# Fitting a minibinder to an ArpU family regulator

A tryptophan sits among phenylalanines on a helix near the C-terminal end of this target, an ArpU family transcriptional regulator from Abiotrophia. The sequence used here may be just one domain of the protein.

Target sequence: MNLFAQLDERATKKRVRSVLEQYRTLKRIAKEPFNSQVTAVYSFEPRSYTGGVSKPIEKHIVRQQAAAREIGFIEEGLSHMENPEQRRILYEKYFDWAQKSDISIYMDLDMSETEFYREVEKALFAYAEVYKSGALLQFKNEASFEDWFGELFE

The starting design was a 64-residue minibinder with two helices.

Starting design: MSKKKKIKKIKKEIKELQKASYKVVNKAQKQFDKGEISDEDYSEVMEIIVEGAQELKEKLKKLE

Predicted starting complex, target first:
Amino acid sequence: MNLFAQLDERATKKRVRSVLEQYRTLKRIAKEPFNSQVTAVYSFEPRSYTGGVSKPIEKHIVRQQAAAREIGFIEEGLSHMENPEQRRILYEKYFDWAQKSDISIYMDLDMSETEFYREVEKALFAYAEVYKSGALLQFKNEASFEDWFGELFE
Amino acid sequence: MSKKKKIKKIKKEIKELQKASYKVVNKAQKQFDKGEISDEDYSEVMEIIVEGAQELKEKLKKLE
Repeated sequence: MNLFAQLDERATKKRVRSVLEQYRTLKRIAKEPFNSQVTAVYSFEPRSYTGGVSKPIEKHIVRQQAAAREIGFIEEGLSHMENPEQRRILYEKYFDWAQKSDISIYMDLDMSETEFYREVEKALFAYAEVYKSGALLQFKNEASFEDWFGELFE
Repeated sequence: MSKKKKIKKIKKEIKELQKASYKVVNKAQKQFDKGEISDEDYSEVMEIIVEGAQELKEKLKKLE
């Protein structure tokens, strides 16, 4: 029996999907170039008031740092998946910069459409087990929490 | 105190942690579903629970 058979699989997978769907947006935010030539120009221009140019730069840097931290957690979760096929499926679907269509992905993996989506669902749930020490796991009731909690002592 | 009594005390502490942890997790799950806390806030709750459990596991291991 799967150790997490008593979890709310549907709710857990929904949360995982939501997190992974943000990955590419976060990558753009973290890697989005701040125009260094425009910044250099403003840095040399005299200003009659404080903070106008520096505030956009500081705000941009804080936003990039927050995105970089979350990217780190998302990538760490992927790297901790034990099943290499599941890891590859999630990489192709959510991480790969190429953004291949689902059809292109399952054709490249030599899977049927039905097989692919079945394996995606399994991979999403497996990802929840490793993301931030199980931070996305949801429990149907106290009994399922107790089972999970007990496993921490095995 | 004997080793056997120490083990019983730690096992009681584990049960107490389990009960308290479920109450906190249940509340955090509801807050997260409502958008009142972030993914990071929820994960901190879970990490604290895992750390507390690990501490008790290590104590028990030293006596066994």

Nothing was measured: every structure and outcome here came from a computational prediction. A script chose mutations in the binder, and each trial was compared with the incumbent, the best design up to that point.

## Trial 1: E47->D/A53->N

The starting design had no reliable placement on the target, so neither E47 nor A53, both in the binder's second helix, had known contacts. With a shorter acid at 47 and a polar amide at 53, it was predicted to bind worse.

The placement stayed uncertain. Aspartate and asparagine both favor helices less than the residues they replaced, which may have mattered.

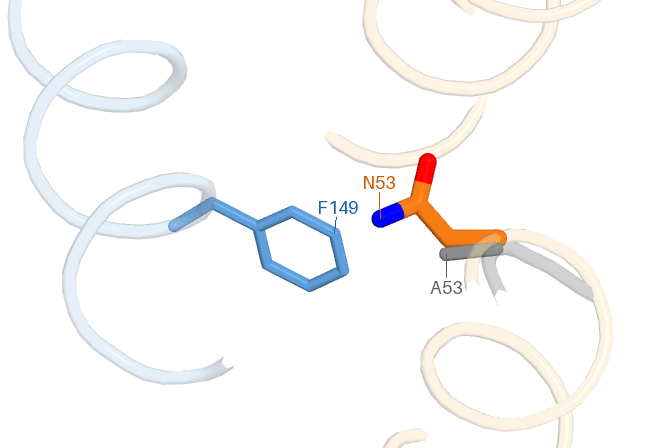
A53->N near target F149, with the old binder laid onto the new pose, the old side chain in gray, the new one in orange and target residues in blue. These views use one predicted model apiece and draw its polar contacts as dashes; the text counts only contacts that most of the models share.

## Trial 2: S21->I

This mutation replaced a small serine in the first helix, with no assignable partners, by a branched hydrophobic residue. The variant was predicted to bind worse. It found no dependable pose, so contacts could not explain the loss.

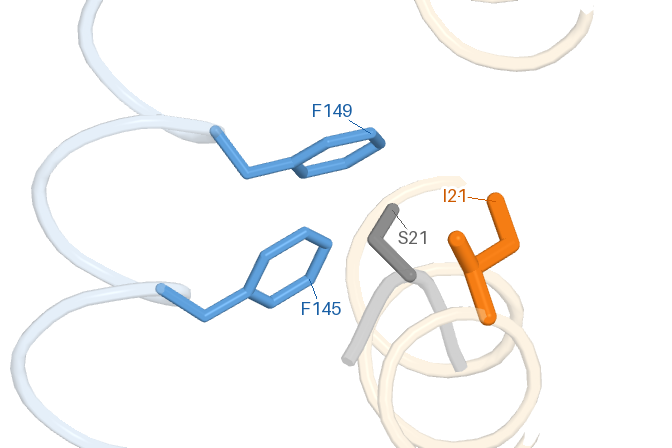
S21->I with target F145 and F149.

## Trial 3: I14->V/K57->P

Here the binder's I14 was trimmed in the first helix and K57 became proline in the second, neither having established contacts. Predicted binding was worse, and the pose remained unresolved. Proline cannot donate a backbone hydrogen bond and often disrupts helices, making it a plausible but unproven culprit.

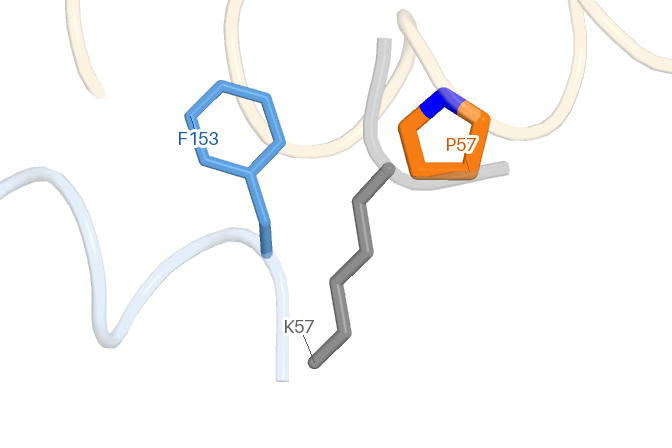
K57->P near target F153, with the old binder laid onto the new pose.

## Trial 4: K19->N

The binder's K19, in the first helix and likewise without known partners, lost its positive charge. Predicted binding was about the same. The binder still had no trustworthy position, and the starting design stayed on.

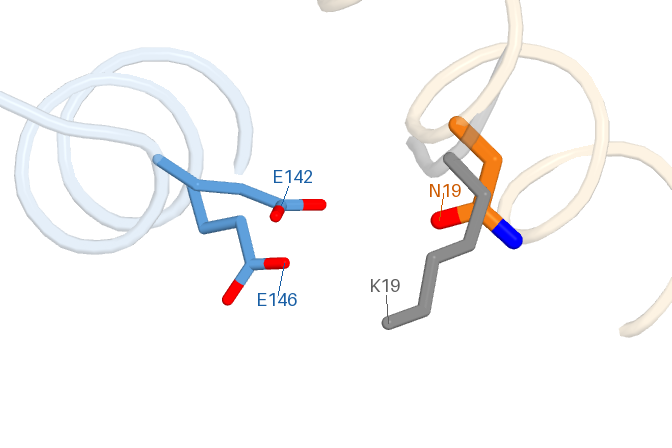
K19->N with target E142 and E146.

## Trial 5: Y22->H/A53->N

A smaller, more polar ring replaced the binder's Y22 in the first helix, while A53 again became asparagine. Neither old residue could be placed against the target. The pair was predicted to bind worse, with no clear pose. A53->N had now appeared in two losses, but never alone, so it could not be singled out.

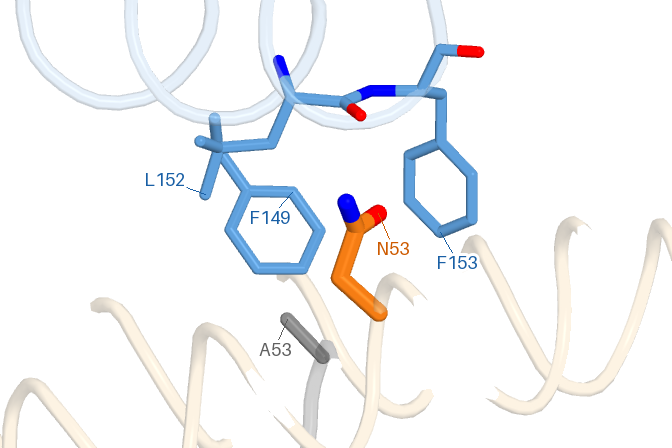
A53->N with target F149, L152 and F153.

## Trial 6: S43->A

S43, in the second helix and with no defined contacts, gave up its hydroxyl. The prediction hardly moved. Alanine generally suits a helix, but it did not settle the binder onto the target.

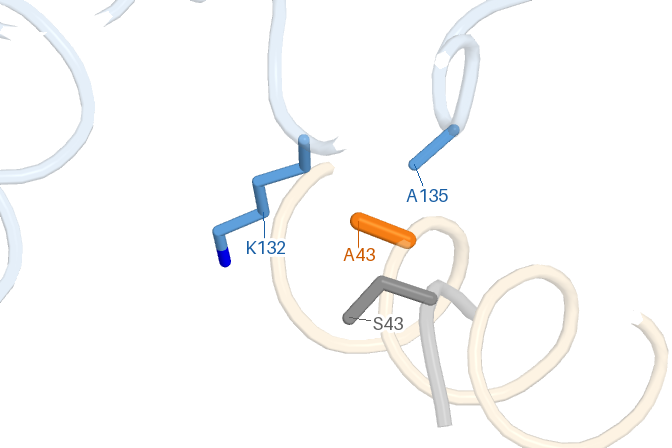
S43->A with target K132 and A135.

## Trial 7: S43->T/I49->G

In the still unplaced second helix, S43 gained a methyl group and I49 lost its whole side chain. This combination was predicted to bind worse. No interface emerged to interpret, though glycine could have cost both hydrophobic surface and helix stability.

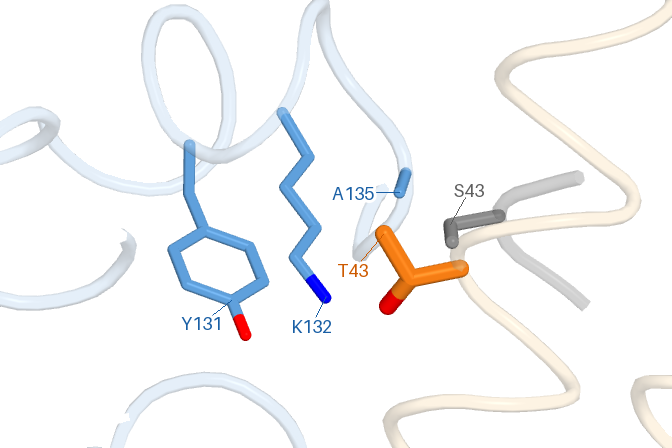
S43->T with target Y131, K132 and A135.

## Trial 8: S43->G

The same serine, its partners unknown, was next reduced to glycine. Predicted binding was essentially unchanged and the pose still doubtful. Since alanine had behaved similarly, the serine side chain was probably not what held the starting design back.

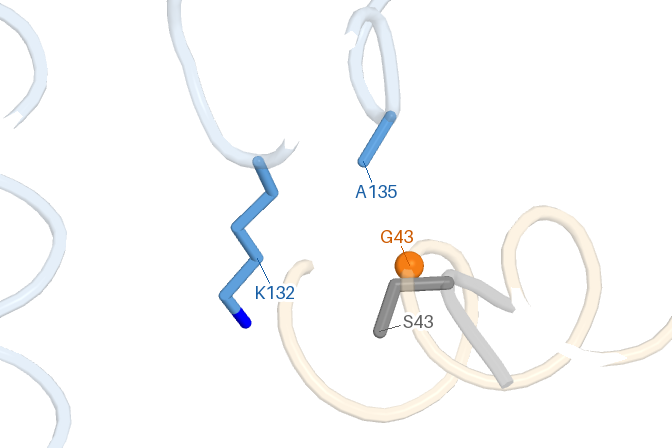
S43->G with target K132 and A135.

## Trial 9: F32->V

F32, a large aromatic late in the first helix with no assignable contacts, became a compact valine. The design was predicted to bind far better and became the incumbent.

For the first time, the binder had a credible pose. V32 rested against target R15 and hydrogen-bonded to it through its backbone. Valine offers no backbone chemistry that phenylalanine lacks, so the likely explanation was size: the ring may have obstructed this arrangement.

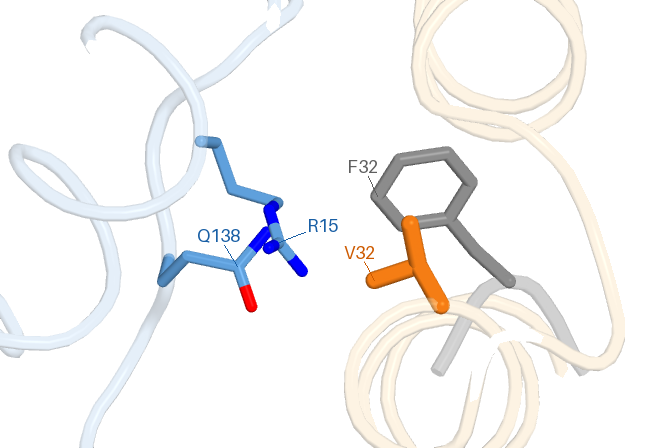
F32->V with target R15 and Q138.

## Trial 10: D33->E/V50->I

Each residue grew by one carbon. D33, in the first helix, had formed a salt bridge with target K14, and V50, in the second, had touched target W148 and L152. The pair was predicted to bind better and was carried forward.

E33 kept the bridge to K14 and also reached target R15. I50 stayed against W148 while exchanging L152 for the target's loop residue S133. Extra reach may have helped at either position, but the gain could not be divided between them.

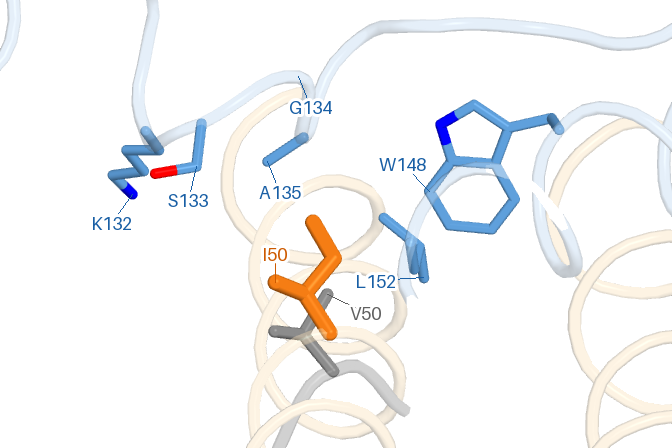
V50->I with target K132, S133, G134, A135, W148 and L152.

## Trial 11: Y42->W/S43->D

These second-helix neighbors faced a target loop. Y42 lay against L136 and Q138 and hydrogen-bonded to the backbone of L137, while S43 hydrogen-bonded to K132 and touched A135. The double mutant was predicted to bind far worse.

Both replacements now met target R15, D43 through a salt bridge, and W42 also hydrogen-bonded to the backbone of target A135. Elsewhere, binder E33 lost its bridges to K14 and R15, and binder D39 left target V19. The binder seemed to have shifted, with the new contacts a poor exchange for the old.

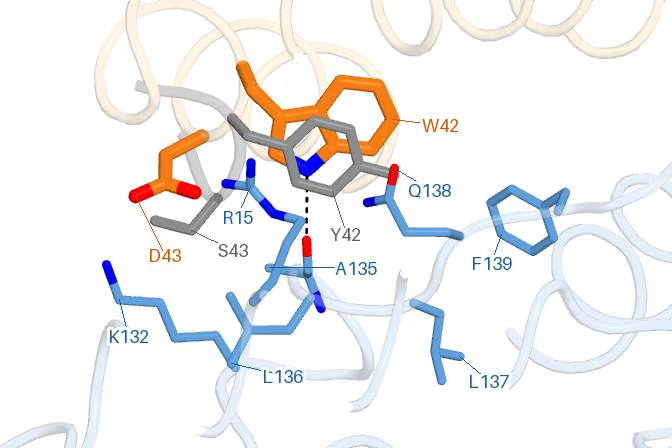
Y42->W/S43->D with target R15, K132, A135, L136, L137, Q138 and F139.

## Trial 12: E47->N

E47 had leaned against target K132 and formed a salt bridge with it. Swapping in a shorter, neutral amide gave a design predicted to bind worse.

N47 only grazed target K132 and A135, and binder E33 lost its bridge to target R15. Removing the negative charge beside the lysine probably weakened the hold on this loop.

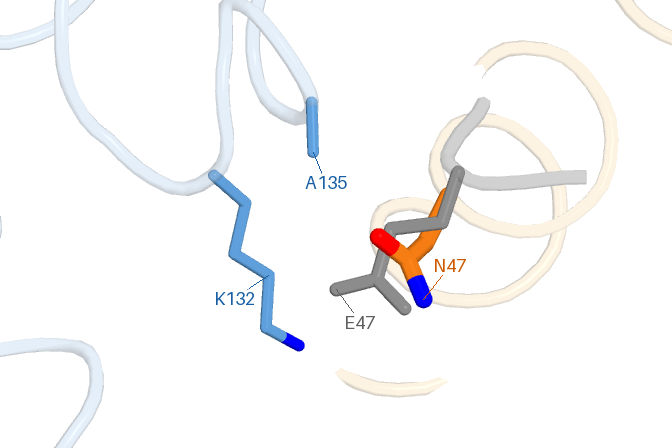
E47->N with target K132 and A135.

## Trial 13: I14->M/Y42->F

The binder's I14 had touched target F153, and Y42 had held the target loop from L136 to Q138. With a flexible methionine at 14 and no hydroxyl at 42, predicted binding was far worse.

M14 still met F153, but F42 left the loop for target R15. Binder V32 came off R15, and E33 traded its salt bridges for a hydrogen bond to target Q138. The tyrosine hydroxyl may have helped keep the binder in register, although a contribution from M14 could not be excluded.

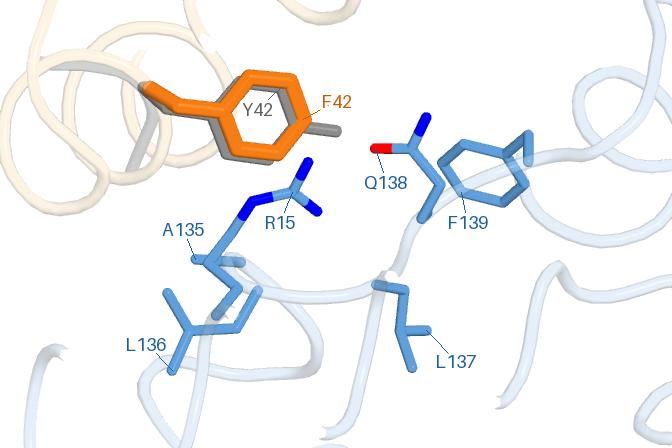
Y42->F with target R15, A135, L136, L137, Q138 and F139.

## Trial 14: D39->L

D39, early in the second helix, had made a salt bridge with target R15, hydrogen-bonded to target S18 and touched target V19. Leucine, similar in shape but nonpolar, was predicted to bind far worse.

L39 merely rested against R15. Binder E33 again gave up its salt bridges for target Q138, and binder Y42 lost its packing against that glutamine. This single mutation suggested that the carboxylate at 39 organized the surrounding polar network.

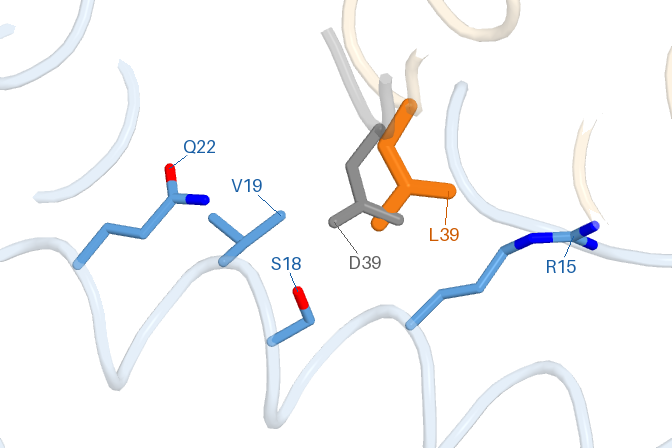
D39->L with target R15, S18, V19 and Q22.

## Trial 15: E40->F

The next residue along, E40, had sat close to target E70, one negative charge beside another. The phenylalanine variant was predicted to bind better and took over as the incumbent.

F40 nestled against target V19, Q22, L26, E70 and I74. Binder D39 added a hydrogen bond to target Q22, and V32 regained its backbone bond to target R15. The mutation probably both relieved repulsion and covered a partly hydrophobic patch. Adjacent binder positions thus seemed to need opposite chemistry.

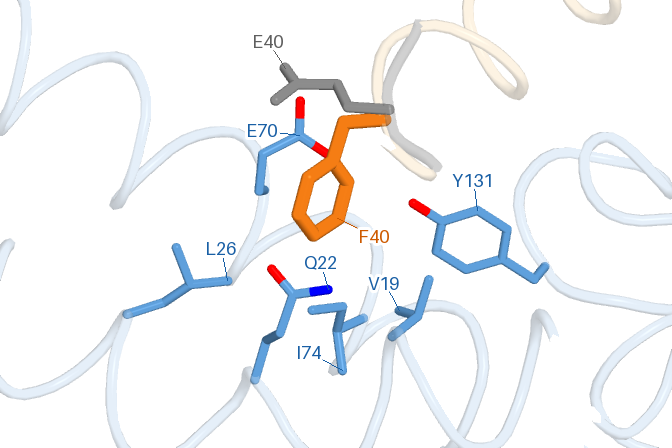
E40->F with target V19, Q22, L26, E70, I74 and Y131.

## Trial 16: Q18->Y

The binder's Q18, in the first helix, had touched target E146 and F149. Tyrosine left predicted binding about the same, and the incumbent stayed.

Y18 kept those partners, added target F145 and hydrogen-bonded to target E142. However, binder Y22 lost its contact with target N141 and its bond to the E142 backbone, and D39 lost its bond to target Q22. The local gains may simply have been offset.

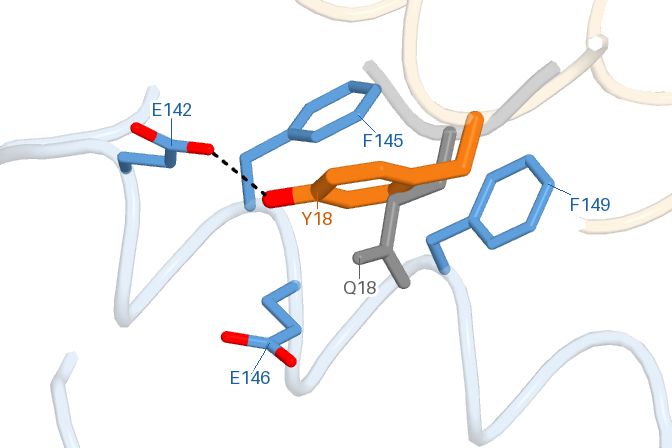
Q18->Y with target E142, F145, E146 and F149.

## Trial 17: Y22->D/Y42->F

The binder's Y22 had covered target N141, E142 and F145 and hydrogen-bonded to the E142 backbone. Y42 had lain against target L136 and Q138, with hydrogen bonds to Q138 and the L137 backbone. Replacing both tyrosines produced a design predicted to bind worse.

D22 still touched E142 and F145 but put its negative charge beside the glutamate. F42 stayed on the loop this time, without its hydrogen bonds. Binder Q18 and K57 gained bonds to the target backbone, while V32 lost its bond to target R15 and A53 left target L152. Repulsion, the missing hydroxyl or both could account for the decline.

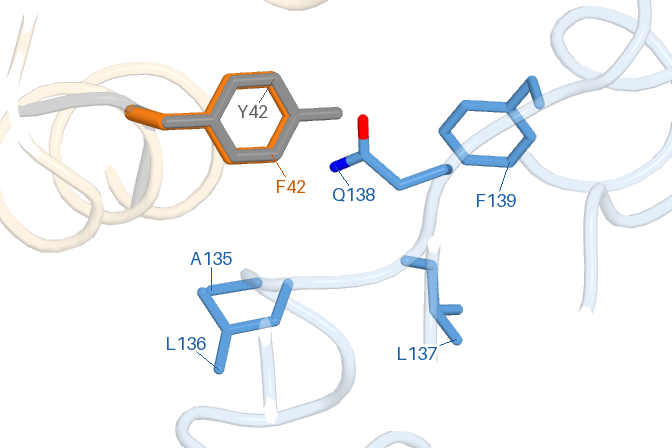
Y42->F with target A135, L136, L137, Q138 and F139.

## Trial 18: E47->D

E47, salt-bridged to target K132 and resting against it, was shortened with its charge intact. There was no appreciable change in predicted binding, so glutamate was retained.

D47 touched K132 without forming the bridge. Since the similarly sized asparagine had fared worse, a nearby negative charge may have mattered more than the exact pairing.

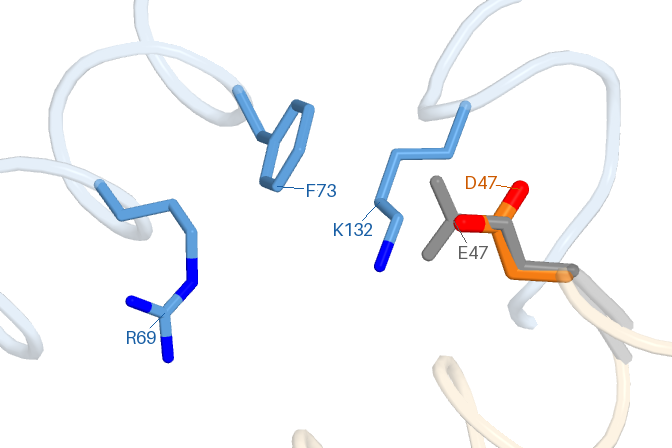
E47->D with target R69, F73 and K132.

## The final design

The best design came from trial 15 and carried F32->V/D33->E/E40->F/V50->I. It had a confidently modelled interface and was predicted to bind far better than the start.

Final design: MSKKKKIKKIKKEIKELQKASYKVVNKAQKQVEKGEISDFDYSEVMEIIIEGAQELKEKLKKLE

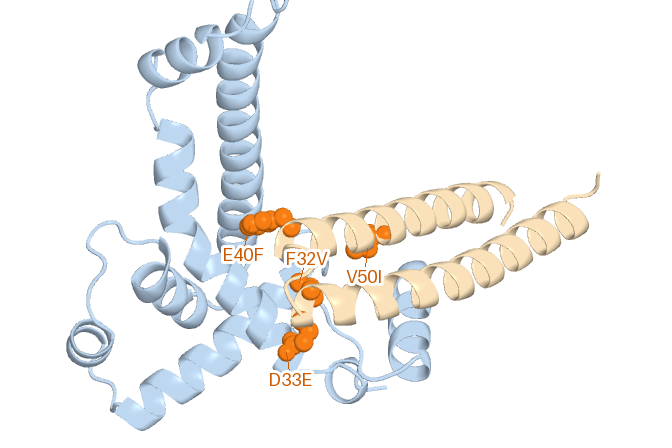
The final complex, with the target in pale blue, the binder in pale orange and side chains that differ from the start as orange spheres.

## What this target wants

The predictions favored a largely hydrophobic face against target F139, F145, W148, F149, L152 and F153. Binder I14, L17, V25, M46, I49, I50, A53 and L56 supplied it, though none was tested alone. Binder Y22 extended the interface over target N141 and E142.

Around target K14 and R15, they favored a compact valine at binder position 32, the largest predicted gain, with acids at 33 and 39. Position 40 did better with phenylalanine facing target V19, L26 and I74. Along the target loop from K132 to Q138, the preferred binder residues were tyrosine at 42, serine at 43 and either acid at 47.

The predictions argued against a bulky ring at 32, loss of the charge at 39 or 47, and an acid at 40 beside target E70. More tentatively, because these changes came only in pairs, they also disfavored replacing Y42, placing an acid at 22 and putting proline at 57 or glycine at 49.